# Edits to a minibinder against a HicA family toxin

The target was a type II toxin-antitoxin system HicA family toxin from the Terrabacteria group.

Target sequence: MLRARDADRALVGKLGFEKTESHHHVYRLWLQGTLVARTFVSHGERGLSPYHIAQMARQMHLSAQEFTAAVRCPLTRQQYLELLQERIPNLEIGEE

Starting binder sequence: GEEEEEEKFSIETLIAHAENIVDMAKYGNPLLAASTTKAELSGFKNPENAEKFIGALAAKTGISEELLRKVKKGDNAALKEKVAEKLREAAAQ

Folding the sequences together gives this model.
């Protein structure tokens, strides 16, 4: 089972997402000033339903299985960035 | 069999999905935002959720609901590019 707190830890701590608070917990990944992924979790959410997992995954340009791997540790930040580079046209990754 | 067990989401949740698209177009890449739009449209299992998302996105961007329904229904690169153009225009406002 995936918990919202485990997703939060993985997104912020491992994948480098910026977290902000509004009507939701909002997670943004910035690469060289460009927003490349944005996802959110409702306040008070404890567990991630299969629906939530699928939606967060789509917003992060991942399959549900890849999102689960990112949260449970096998998928690394470097592997995630490589997937983004493959899936987002003309994406500039890292420092230039 | 196929089930429509996806719960009905609040309008606030579906507006948040539309906000995600607008932010991606504004601070990111309009083509990426269009691809995410297609992915989200295809991902809603409950037709009511899909229609509410379409309405929220149309209201925020000016994209016609008809165009968004066509994008949901078919895999057409020209339709996706049309959505990207509209998202770019909306992001410039």
């Amino acid at each position: 089972m995936l918990r919202a707190r485990d997703a939060d830890r993985a997104l912020v701590g491992k994948l480098g997402f910026e977290k902000t608070e509004s009507h939701h917990h909002v997670y943004r990944l910035w690469l060289q000033g460009t927003l490349v992924a944005r996802t959110f979790v409702s306040h008070g959410e404890r567990g991630l339903s299969p629906y939530h997992i699928a939606q967060m995954a789509r917003q992060m340009h991942l399959s549900a299985q890849e999102f689960t791997a990112a949260v449970r540790c096998p998928l690394t930040r470097q592997q995630y960035l490589e997937l983004l580079q493959e899936r987002i046209p003309n994406l500039e990754i890292g420092e230039e | 069999g196929e089930e429509e067990e996806e719960e009905k989401f609040s309008i606030e949740t579906l507006i948040a999905h539309a906000e995600n698209i607008v932010d991606m177009a504004k601070y990111g890449n309009p083509l990426l935002a269009a691809s995410t739009t297609k992915a989200e449209l295809s991902g809603f299992k409950n037709p009511e959720n899909a229609e509410k998302f379409i309405g929220a996105l149309a209201a925020k961007t000016g994209i016609s609901e008809e165009l968004l329904r066509k994008v949901k229904k078919g895999d057409n690169a020209a339709l996706k590019e049309k959505v990207a153009e509209k998202l770019r225009e909306a992001a410039a406002q």

All structures and binding effects reported here were predicted, and none was measured.

## 1. M24→D + E40→Q

The starting binder was the first template, meaning the best design so far. For M24→D + E40→Q, the predicted verdict was a greatly impaired binder, with no reliable placement on the target. In the first helix, M24 had rested against target L35, V36, A37 and R38, a largely nonpolar patch likely to disfavor aspartate. E40, in the second helix, had hydrogen-bonded to target Q59. Either edit could have been responsible.

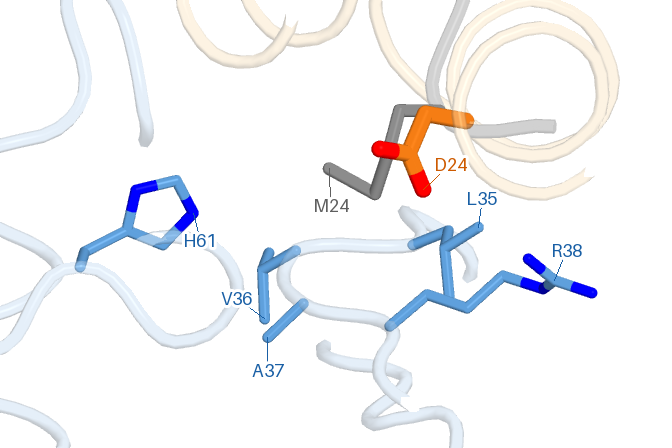
M24→D near target L35, V36, A37 and R38, with the old side chain gray, the new one orange and target residues blue. Throughout, dashed lines are the polar contacts of just the one model drawn; the text goes by what most predictions agree on, which may be fewer bonds.

## 2. E6→Q + A39→M

When it came to E6→Q + A39→M, predicted binding got worse. Binder loop residue 6 lay against target Y51 before and after, while M39 in the second helix pressed on target R58, which alanine had only grazed. These contacts did not explain the decline.

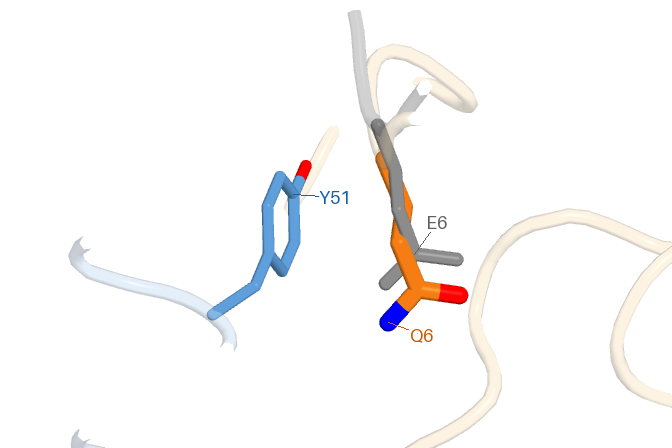
E6→Q beside target Y51.

## 3. N20→D + E40→N

With N20→D + E40→N, the binder was predicted to hold the target much less firmly, and its position became uncertain. N20, in the first helix, had leaned on target R38. Aspartate offered a complementary charge there, but any benefit did not rescue the pair. The shorter N40 may have been unable to reach target Q59.

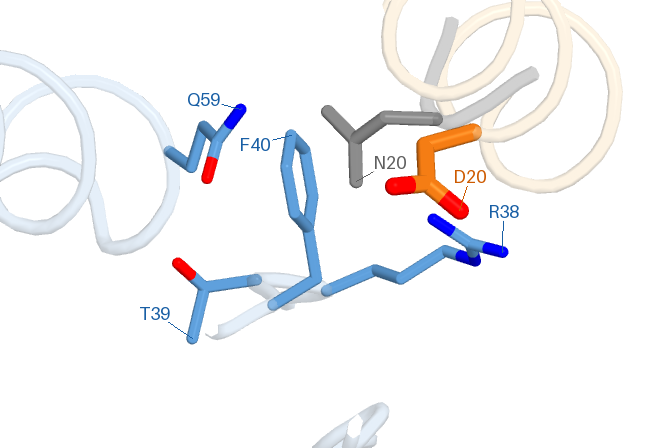
N20→D on the template's pose, near target R38, F40 and Q59.

## 4. T13→E

As for T13→E, predicted binding was essentially unaffected. In the first helix, T13 had only brushed target F40. Glutamate hydrogen-bonded to target H52 but approached the like-charged target E45, and these effects may have cancelled amid small shifts in neighboring contacts. The edit was not kept.

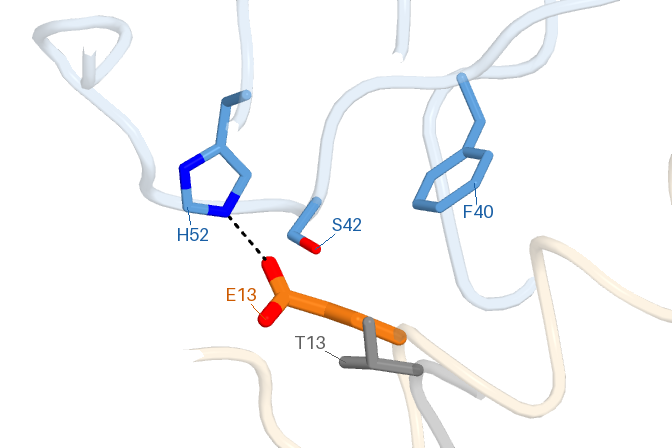
T13→E near target F40, S42 and H52.

## 5. N20→T + T36→M

The predicted verdict on N20→T + T36→M was an improved binder. T20 preserved the packing against target R38, added a hydrogen bond to it and also touched target Q59. In the second helix, T36 had scarcely reached target H61, whereas the longer, flexible methionine lay against both Q59 and H61. Either edit could have supplied the gain, and both entered the template.

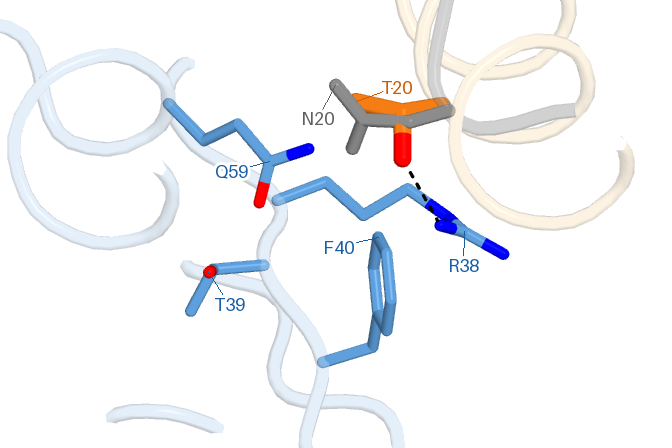
N20→T near target R38, F40 and Q59.

## 6. M36→F + E40→V

In the case of M36→F + E40→V, predicted binding got much worse, and no dependable complex emerged. A rigid ring may have fitted poorly where methionine had met target Q59 and H61, and the valine side chain could not replace the hydrogen bond from E40 to target Q59.

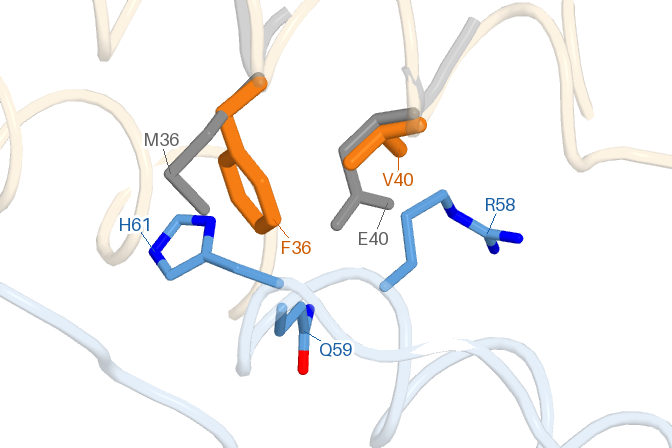
M36→F + E40→V on the template's pose, near target R58, Q59 and H61.

## 7. E5→Q + L32→V

With E5→Q + L32→V, the modelled binder held the target about as firmly. Binder loop residue 5 lost a faint contact with target Y51. In the second helix, L32 had packed against target H61 and I88, and the smaller valine met P89 instead, perhaps trading one nonpolar contact for another. Neither edit was retained.

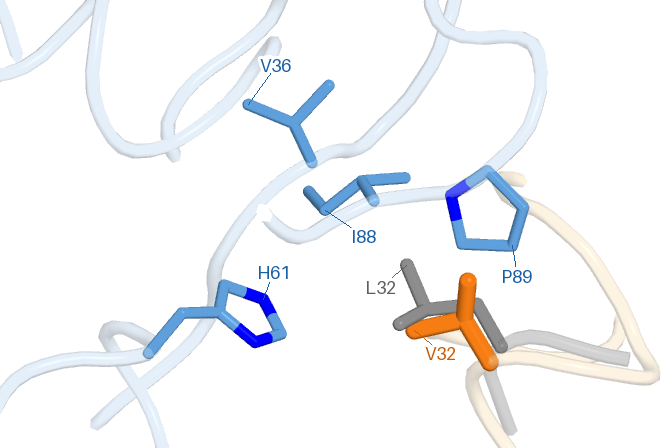
L32→V near target H61, I88 and P89.

## 8. H17→K + G43→E

Under H17→K + G43→E, predicted binding suffered badly, leaving no trustworthy pose. H17, in the first helix, had packed against target F40 and Q55 and hydrogen-bonded to Q55 and Q59, a combined role that flexible, charged lysine might fill poorly. G43 had only skimmed target R58, so glutamate could instead have caused crowding.

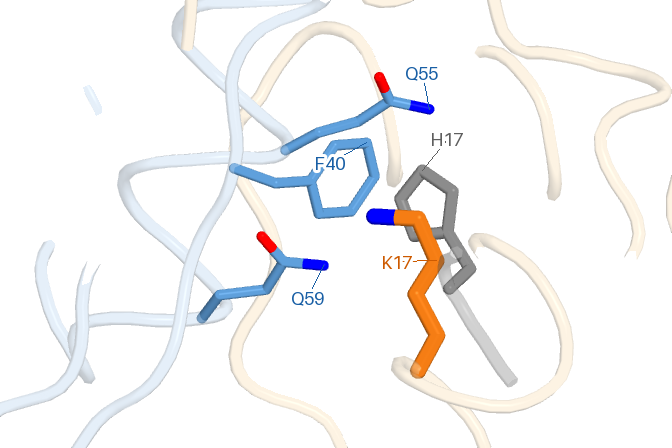
H17→K on the template's pose, near target F40, Q55 and Q59.

## 9. F9→L

For F9→L, the predicted verdict was a greatly improved binder. In the N-terminal loop, phenylalanine had rested on target Q55, whereas leucine settled against the ring of target Y51. Binder H17 gained packing and a hydrogen bond with Y51, and binder E40 formed a salt bridge with target R58. The E6 contact with target Y51, the H17 bond to target Q59 and the L32 contact with target H61 were lost. The smaller side chain apparently permitted a better overall fit, and this design became the template.

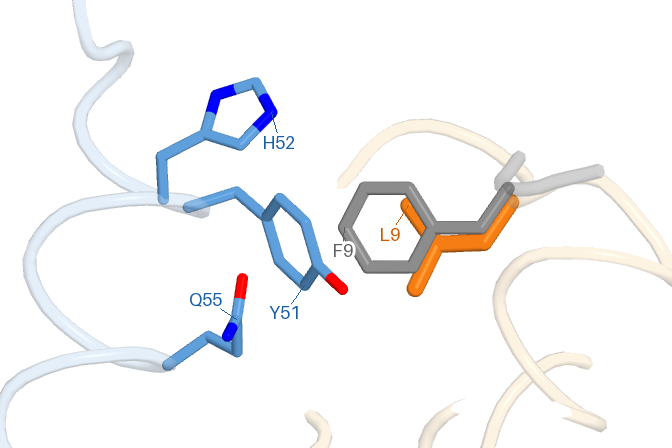
F9→L near target Y51, H52 and Q55.

## 10. L41→I + L67→Q

When it came to L41→I + L67→Q, predicted binding got much worse. Neither position, in the second and fourth helices respectively, consistently touched the target before or after. Binder H17 lost its packing against target Y51, although L32 regained target H61. A branched or polar replacement may have disturbed the binder's own helical packing.

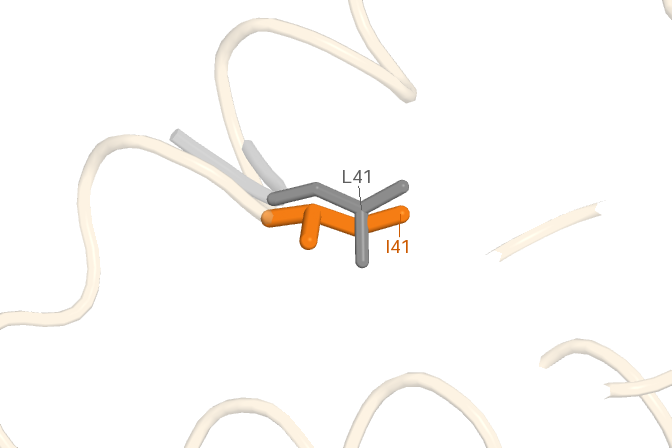
L41→I, with no target residue close enough to be drawn.

## 11. A56→V

With A56→V, the binder was predicted to hold the target about as firmly. This third-helix position made no lasting target contact with either side chain. Target R38 gained a hydrogen bond to the backbone of binder A16 and a salt bridge with binder E19, without evident benefit. The template was unchanged.

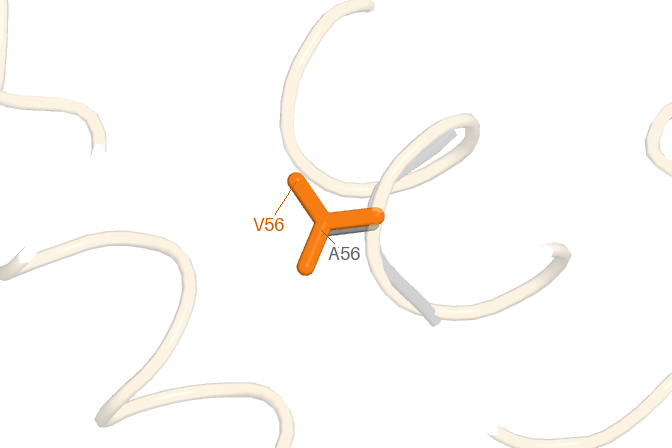
A56→V, with no target residue near enough to be shown.

## 12. L31→F + E40→K

As for L31→F + E40→K, predicted binding suffered heavily, and the binder could not be placed reliably. L31, in the second helix, had made no persistent target contact. E40 had paired with target R58 and hydrogen-bonded to Q59, so lysine probably replaced attraction to the arginine with repulsion.

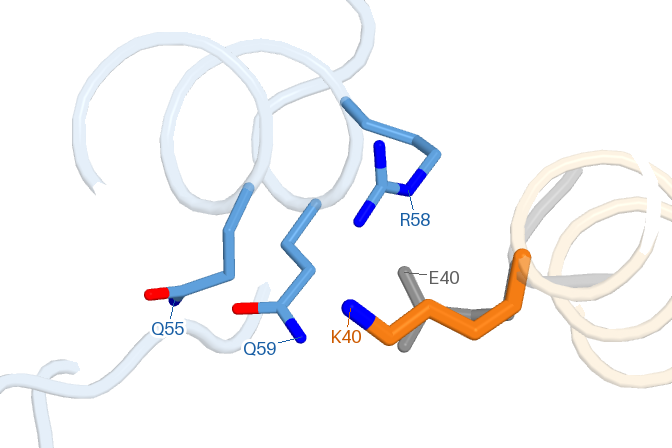
E40→K on the template's pose, near target Q55, R58 and Q59.

## 13. T20→W

The predicted verdict on T20→W was a severely impaired binder. Tryptophan still packed against target R38 and Q59 and also reached F40, but its hydrogen bond went to the R38 backbone, and binder M36 lost target Q59. The bulky ring seemed to gain contact at the expense of the neighboring fit.

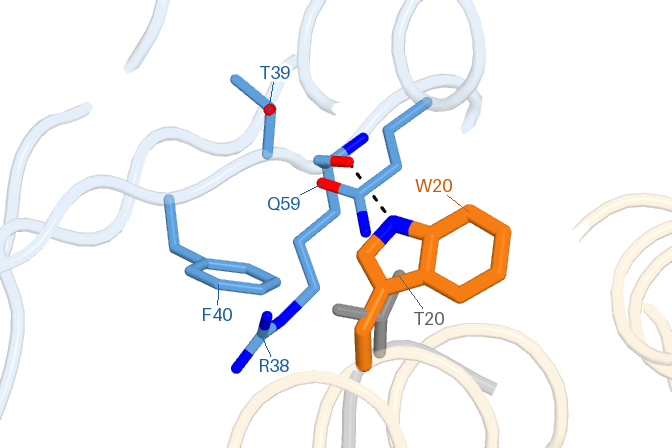
T20→W near target R38, F40 and Q59.

## 14. E12→D + E40→D

In the case of E12→D + E40→D, predicted binding got far worse. Binder residue 12, in the first helix, remained marginal to target H24. D40 kept the salt bridge with target R58 but lost the bond to Q59. Binder H17 exchanged target Y51 for Q59, and M36 lost Q59. Length as well as charge may have mattered at position 40, although that edit was not isolated.

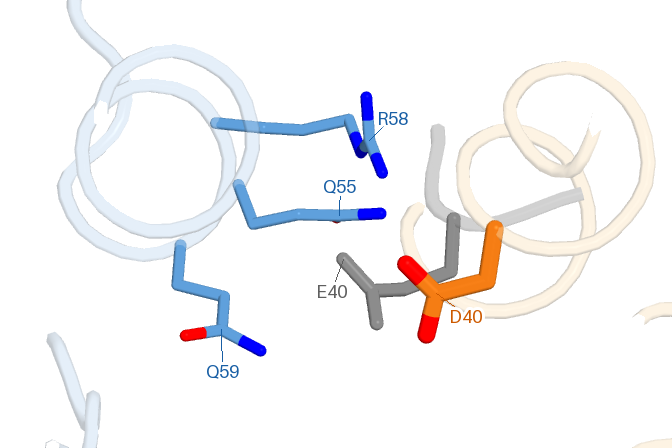
E40→D near target Q55, R58 and Q59.

## 15. L31→F

With L31→F alone, the modelled binder held the target about as firmly, and the edit was not kept. Neither side chain engaged the target consistently. This pointed to E40→K as the likely cause of the decline in design 12.

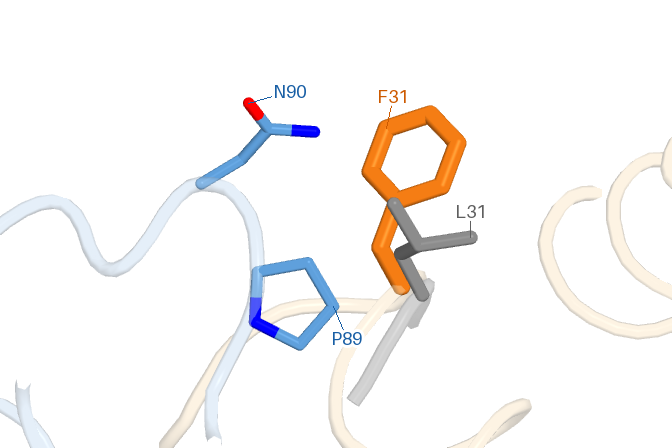
L31→F near target P89 and N90.

## 16. L9→M + M36→A

Under L9→M + M36→A, predicted binding suffered greatly. M9 left target Y51 and only grazed Q55, while alanine lost the contacts that M36 had made with target R58, Q59 and H61. Binder H17 also left target Y51, and T20 lost Q59. Both edits removed packing, so their effects could not be separated.

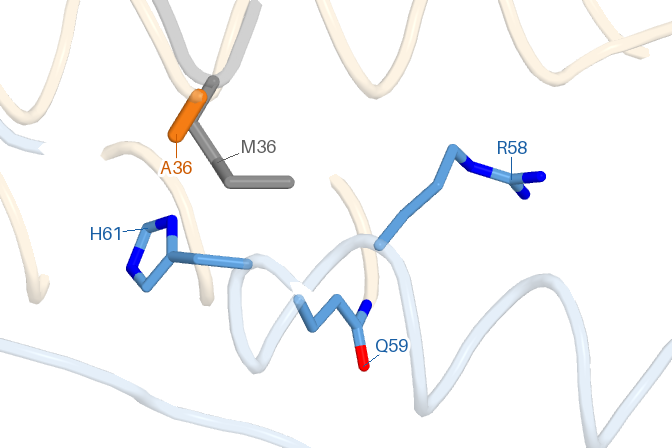
M36→A near target R58, Q59 and H61.

## 17. E19→N + A39→G

For E19→N + A39→G, the predicted verdict was a strongly impaired binder. Binder residue 19, in the first helix, only brushed target R38 in either form, but lost its complementary charge. A39 had packed against target R58, which glycine hardly reached, and binder M36 lost target Q59. Glycine may also have loosened the second helix.

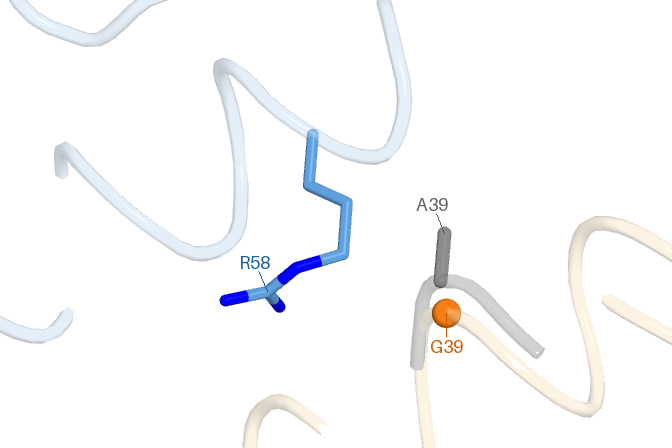
A39→G beside target R58.

## 18. H17→M

When it came to H17→M, predicted binding got much worse. Methionine kept the contact with target F40 but lost the packing on Y51 and Q55 and the hydrogen bond to Y51. Binder M36 and A39 lost target Q59 and R58 respectively, despite added contacts from T13 and L32. Nonpolar bulk apparently could not substitute for the polar ring.

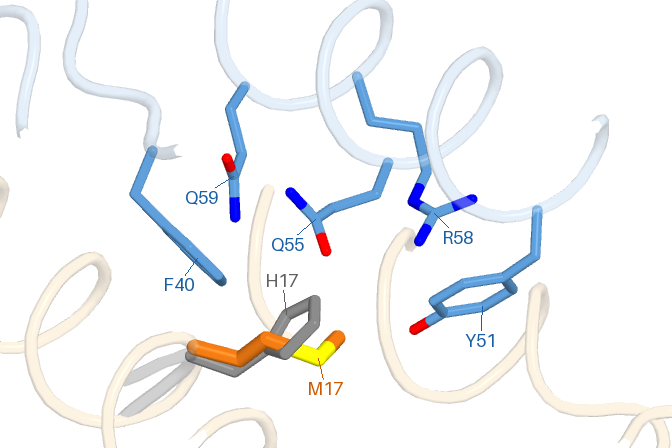
H17→M near target F40, Y51, Q55 and Q59.

## The best design and the target's preferences

Design 9, carrying F9→L + N20→T + T36→M, was the best overall. It had a confidently modelled interface and was predicted to bind far better than the starting binder.

Final binder sequence: GEEEEEEKLSIETLIAHAETIVDMAKYGNPLLAASMTKAELSGFKNPENAEKFIGALAAKTGISEELLRKVKKGDNAALKEKVAEKLREAAAQ

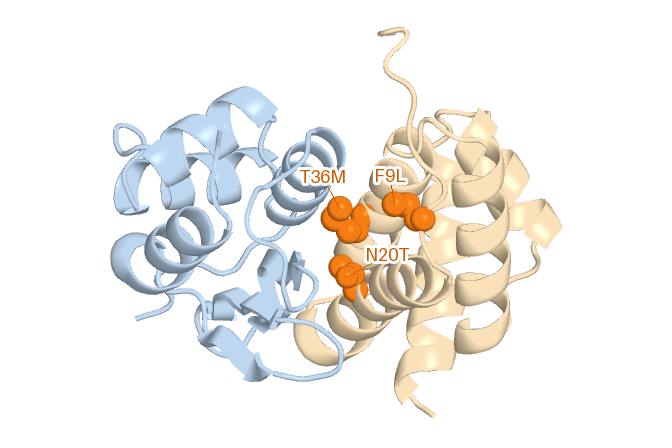
The final complex, with the target pale blue, the binder pale orange and side chains that differ from the start as orange spheres.

The predictions favored leucine at binder position 9 against target Y51, and histidine at 17 to pack among target F40, Y51 and Q55 while hydrogen-bonding to Y51. They favored a small polar threonine at 20 beside target R38, together with flexible methionine at 36 across target R58, Q59 and H61. Glutamate at 40 reached both R58 and Q59, with alanine at 39 alongside, although neither position was edited alone.

The remaining interface rested on binder M24 and Y27 against the target's nonpolar W30 and L35–A37 patch, D23 paired with target R28 and R38, A16 against target H24 and F40, and L32 against target I88. Of these, A16, D23 and Y27 were never varied.

The predictions argued against a bulky ring at 20, methionine at 17 and positive charge at 40. With less certainty, because the edits were paired, they disfavored charge at 24, a shorter side chain at 40, glycine at 39, alanine or phenylalanine at 36, and disturbing the leucines at 41 and 67 away from the interface.